Student: How does a nanobody grip a surface where acidic and basic side chains sit close together, and water competes for every polar group? My target is the acyl-CoA thioester hydrolase YbgC from Planctomycetota.

Target sequence: MITKYEMHIRVRYQETDAQARVHHANYITYFEVVRTEMLRELGFSYREMEESGLFLVVAEAECKYKAPAVFDDLLCVSVETTRAKGVRIENRYEVRRDDEIIATGRTLLACVDKAGKPRPIPKRLCPPE

Starting nanobody: EVQLVESGGGLVQAGGSLGLSCSASGLDFRLNFLGWYRQAPGKQREFVARISVRGRTRYADTVKGRFTISRDNAKNTVYLQMNSLKPEDTAVYYCSSVEDGGREYWGQGTLVTVSS

Tutor: It has to match both shape and charge well enough to repay the loss of that water. All structures and binding effects here come from computational prediction, not from experiment. Residues are numbered sequentially along each chain, with no antibody scheme. Each mutant is compared with the parent, the best design so far.

Student: Which binds more strongly, the starting design or L31→Y/D100→E, in the binder's CDR1 and CDR3 loops?

Tutor: The start has no reliable docking position, so neither old residue has assignable contacts. The two designs look equivalent in the prediction. The mutant's placement is just as uncertain, and the parent stays.

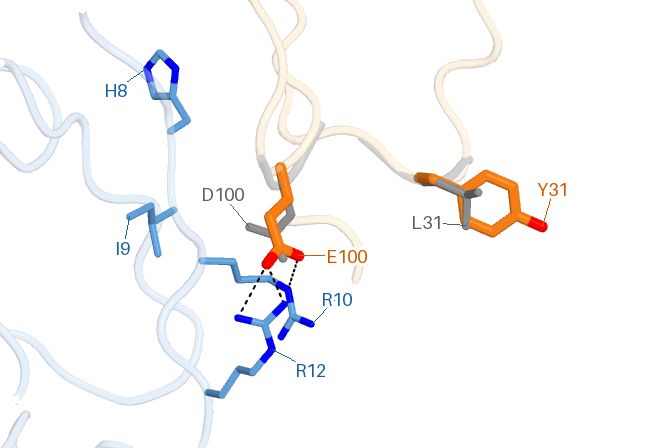
L31→Y/D100→E with target H8, I9, R10 and R12, showing old side chains in gray, new ones in orange and target residues in blue. Only one of the repeated predictions is pictured each time, with dashes for its possible hydrogen bonds; the text goes by what most predictions agree on, which may be fewer bonds.

Student: Is G102→Y in CDR3 worth making?

Tutor: The glycine's partners are unknown, but probably not: binding is predicted to fall. Tyrosine adds bulk and restricts the backbone, though without a dependable structure neither can be blamed.

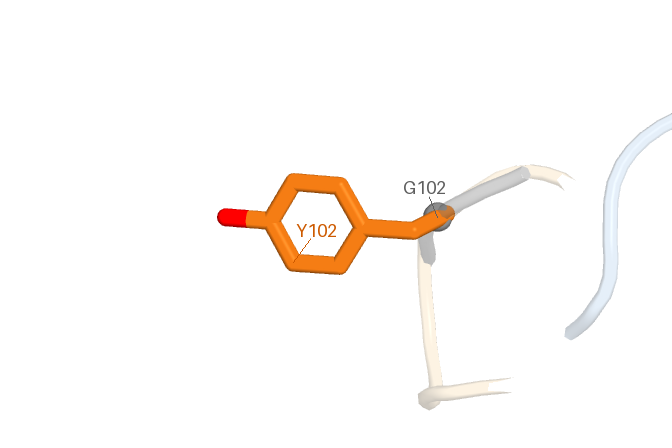
G102→Y, with no target residue near enough to draw.

Student: Does V98→F, also in CDR3 and without known contacts, improve recognition of the target?

Tutor: No, predicted recognition worsens. The complex remains ill defined, so it is only an inference that the ring is too large here.

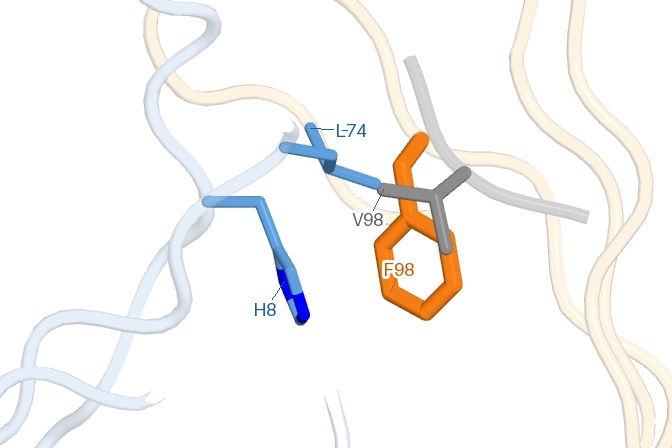
V98→F with target H8 and L74.

Student: F33→E/G102→L changes CDR1 and CDR3 in that same unplaced parent. Does it leave affinity intact?

Tutor: No, modelled affinity drops. One substitution trades an aromatic ring for a charge and the other enlarges a glycine, but there are no trustworthy contacts to tell their effects apart.

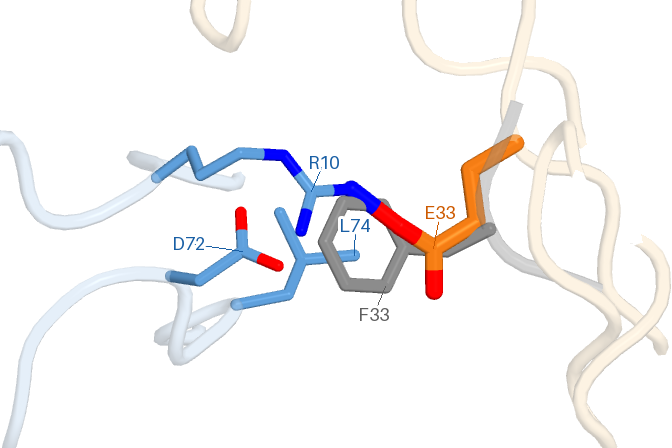
F33→E with target R10, D72 and L74.

Student: V53 in CDR2 has no established partner either. With V53→E, would the complex be more or less stable?

Tutor: About equally stable, by prediction. The glutamate forms a salt bridge with target R10, yet brings no net gain, perhaps because ordering and dehydrating a flexible side chain offsets the attraction. It is not kept.

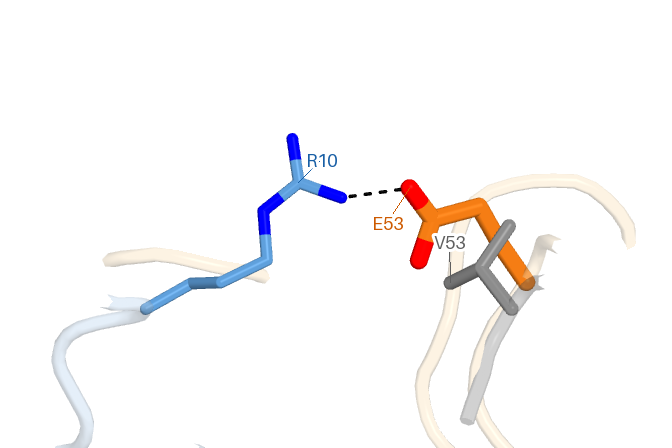
V53→E with target R10.

Student: How does V98→N/D100→Q rank against the parent, where both CDR3 residues still lack defined contacts?

Tutor: The parent is predicted to bind more strongly. The two amides replace a hydrophobic group and a negative charge. Either loss could matter, and the uncertain docking cannot say which.

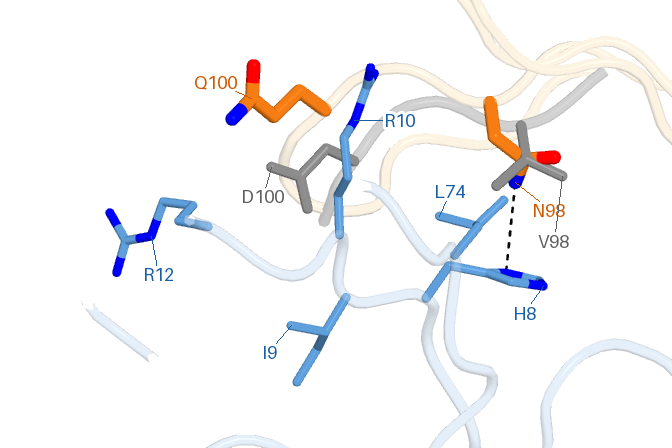
V98→N/D100→Q with target H8, I9, R10, R12 and L74.

Student: What about S52→T/D100→N, in CDR2 and CDR3, again with no contacts to go on? Worth it?

Tutor: Probably not, as weaker binding is expected. No clear binding mode emerges. This is another loss involving neutralization of binder D100, which hints that its charge helps, although each came with a second substitution.

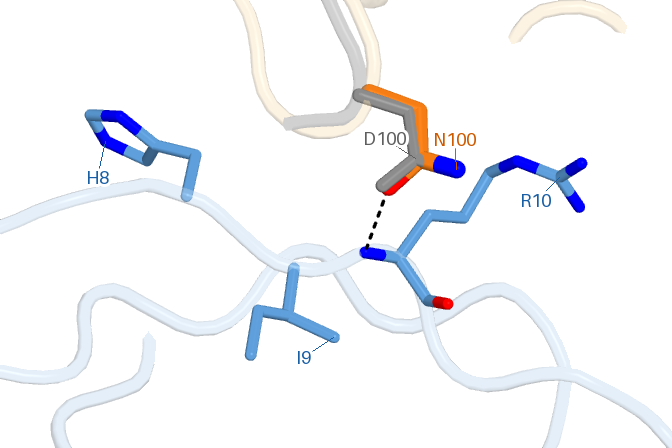
D100→N with target H8, I9 and R10.

Student: Does R50→V/V98→I, at CDR2 and CDR3 positions whose partners are unresolved, give better recognition?

Tutor: No, computed recognition is poorer. The binder loses a positive charge at 50 and gains bulk at 98, but its placement is too doubtful to explain the result.

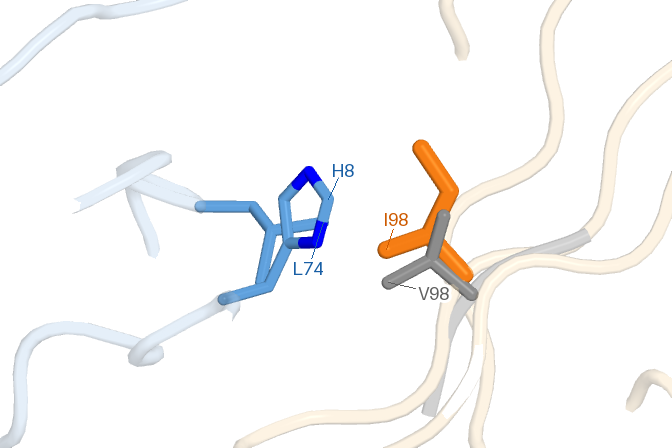
V98→I with target H8 and L74.

Student: The parent is still the start, with its contacts undefined. Is affinity unchanged by V53→D/G102→S?

Tutor: No, predicted affinity actually increases, and this becomes the parent. Binder D53 makes a salt bridge with target R10, while S102 hydrogen-bonds to target H8, including backbone to backbone. Anchoring two loops to one target strand may settle the complex, but neither substitution can take the credit alone.

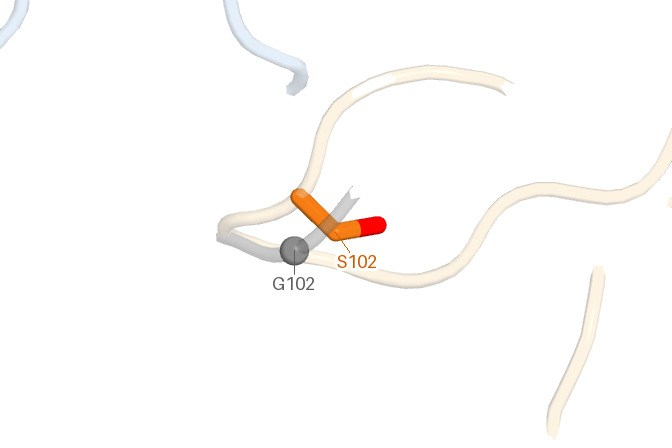
G102→S, with no target residue within drawing range.

Student: Binder E99 in CDR3 only grazes target H8. Would E99→R make the complex more or less stable?

Tutor: More stable in the model, so it is carried forward. The arginine merely brushes target H8 and L74. Elsewhere, binder R56 gains a salt bridge with target D73, while S102 loses its backbone pairing with target H8 and binder E104 stops resting against that histidine. The direct contacts do not explain the gain; the charge reversal may suit the site's acidic residues.

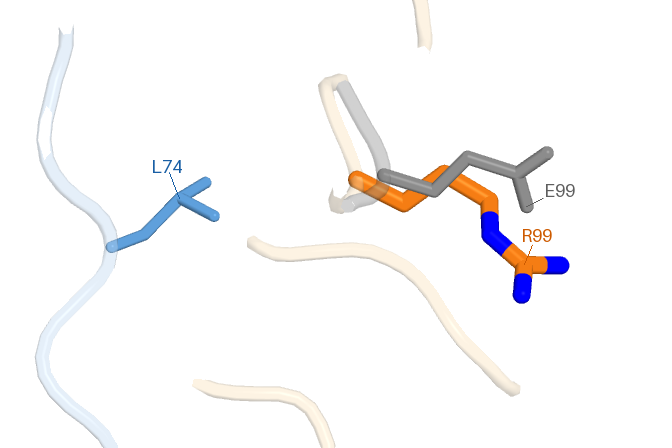
E99→R with target L74.

Student: Binder F33 lies against target R10 and L74, and D53 pairs with R10 but sits near the like charge of target D72. Which binds more strongly, F33→Y/D53→V or the parent?

Tutor: The parent, according to the prediction. Tyrosine keeps the ring's packing and adds hydrogen bonds to target D72, but valine finds no lasting partner, and binder R58 loses a salt bridge with target E100. The lost charge pairs plausibly outweigh both the new bonds and the relief of repulsion.

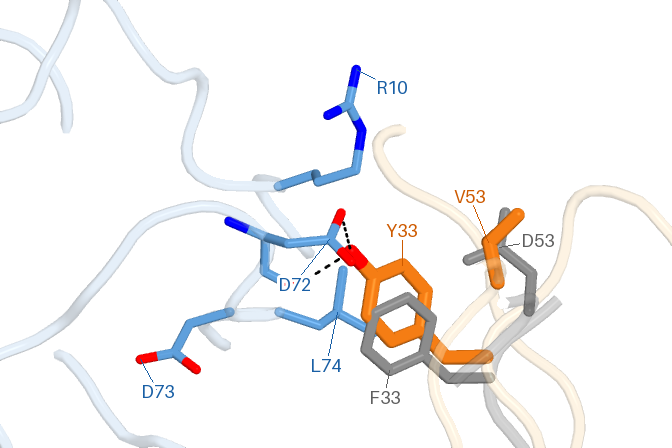
F33→Y/D53→V with target R10, D72, D73 and L74.

Student: Is F33→I alone worthwhile, replacing the ring that rests on target R10 and L74?

Tutor: No, binding is predicted to fall sharply, and the binder no longer docks convincingly. Hydrophobicity alone seems insufficient. A flat ring can spread over arginine and leucine side chains in a way that branched isoleucine probably cannot.

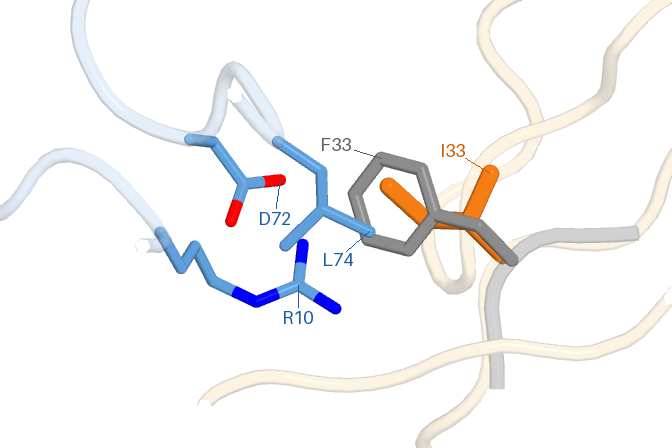
F33→I with target R10, D72 and L74.

Student: Binder D53 bridges to target R10, and S102 now just skims target H8. Does D53→W/S102→E improve recognition?

Tutor: No, modelled recognition becomes far worse, with no reliable arrangement left. Tryptophan cannot replace the salt bridge, and both new side chains are larger, so lost attraction or crowding could be responsible.

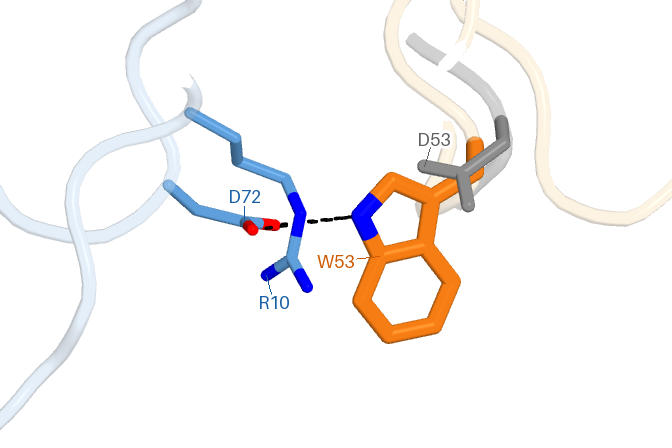
D53→W with target R10 and D72.

Student: D53→V/S102→G returns those same two residues to their starting identities, while keeping binder R99. Does affinity stay intact?

Tutor: No, it is predicted to drop. Glycine still skims target H8 and binder E104 regains its packing there, but valine makes no stable contact. Binder R54 and R58 also lose salt bridges to target D72 and E100, respectively. Every mutant that removes binder D53 has fared worse, which suggests it matters, though none isolates it.

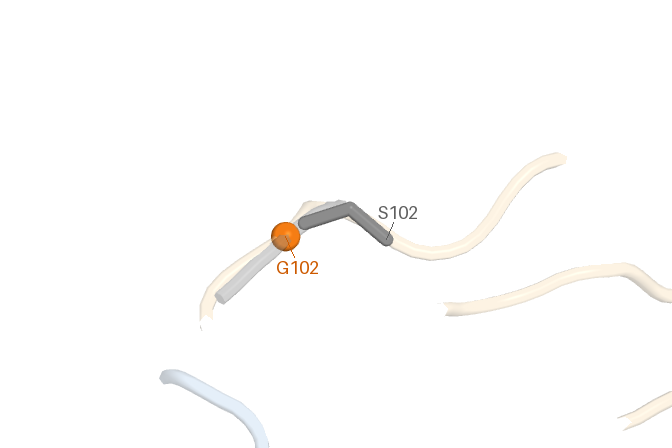
S102→G, with no target residue close enough to show.

Student: Binder V98 nestles against target H8 and L74. With V98→A, is the complex more or less stable?

Tutor: It is computed to be more stable, and this mutant is the new parent. Alanine touches only target H8. Binder S102 recovers its backbone pairing with that histidine, and E104 packs against it and hydrogen-bonds to it, although binder R54, R56 and R58 each lose a salt bridge. A smaller side chain may let CDR3 sit better along the strand. That fits the earlier losses with phenylalanine and, in double mutants, asparagine and isoleucine.

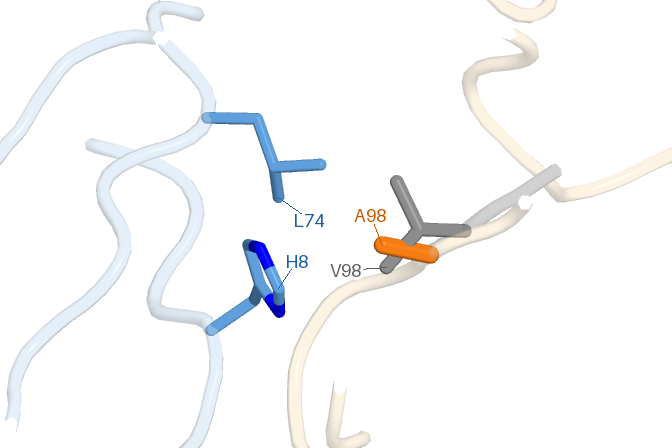
V98→A with target H8 and L74.

Student: Binder R54 in CDR2 now has only a glancing contact with target R10. How does R54→Y rank against the parent?

Tutor: Neither leads in predicted binding, so arginine stays. Tyrosine lightly touches target R10 and D72, while binder F47 loses a hydrogen bond to target D99 and binder R56 a salt bridge to target D72. Position 54 appears peripheral.

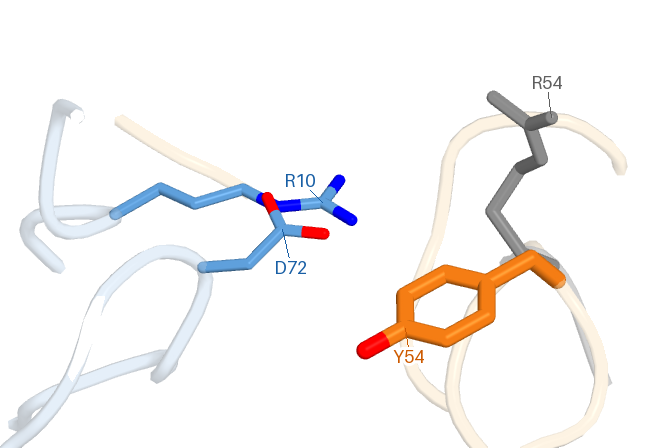
R54→Y with target R10 and D72.

Student: Binder N32 in CDR1 has no persistent contact, whereas E104 in CDR3 packs and hydrogen-bonds with target H8. Is N32→S/E104→Q worth it?

Tutor: Probably, yes. A gain in binding is predicted, and both substitutions join the parent. Serine has no steady partner either. Glutamine keeps the interactions with target H8 and adds a backbone hydrogen bond to target E6. Removing a negative charge near that glutamate may help, but an indirect contribution from serine cannot be excluded.

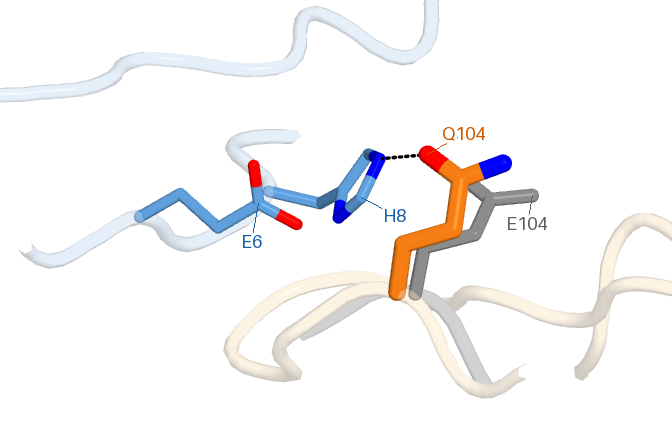
E104→Q with target E6 and H8.

Student: Binder D100 lies against target R10, hydrogen-bonds to its backbone and forms a salt bridge with target R12. Binder R103 only brushes target E6, M7 and H8. Does D100→Y/R103→K improve recognition?

Tutor: No, recognition is expected to worsen. Tyrosine packs against target I9 and R10, and lysine against target E6, but the aspartate's hydrogen bond and salt bridge are gone. The new packing probably fails to repay them, though the lysine may share the blame.

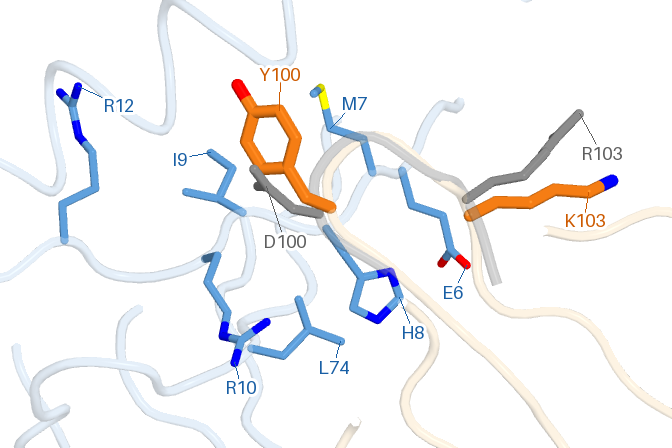
D100→Y/R103→K with target E6, M7, H8, I9, R10, R12 and L74.

Student: Which design comes out best overall?

Tutor: The one carrying N32→S/V53→D/V98→A/E99→R/G102→S/E104→Q. It is predicted to bind far better than the start, with a confidently modelled interface.

Its sequence: EVQLVESGGGLVQAGGSLGLSCSASGLDFRLSFLGWYRQAPGKQREFVARISDRGRTRYADTVKGRFTISRDNAKNTVYLQMNSLKPEDTAVYYCSSARDGSRQYWGQGTLVTVSS

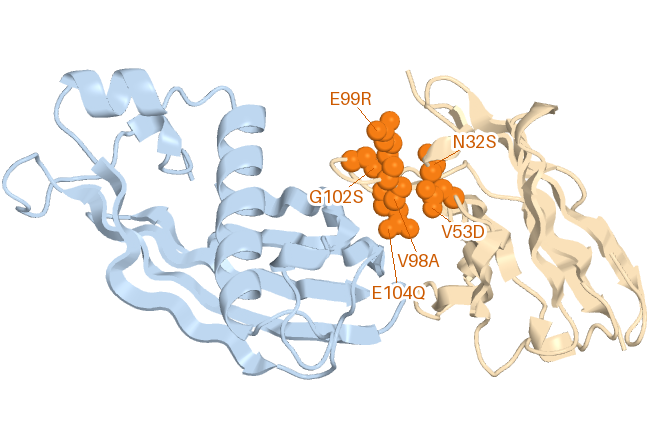
The whole final complex, with the target pale blue, the binder pale orange and side chains that differ from the start as orange spheres.

Student: So what does this target want from a binder?

Tutor: The predictions favor a CDR3 that lies along the target strand containing H8. Binder G101 and S102 pair with that residue's backbone, a small A98 fits against it, and a neutral, polar Q104 reaches both target H8 and E6. At binder position 99, arginine is preferred to glutamate despite little direct contact.

The target's basic residues appear to suit an aromatic ring at binder 33, covering target R10 and L74, and acids at binder 53 and 100, pairing with target R10 and R12. Its acidic residues meet binder arginines: R50 pairs with target D98, R58 with target D98 and D99, and R56 with target D72. Framework F47 also rests on target D98 and D99, although no mutant tests those four binder residues singly.

The predictions argue against losing the ring at binder 33 or adding bulk at 98 or 102. Less directly, since the evidence comes from double mutants, they also disfavor giving up the negative charges at 53 and 100.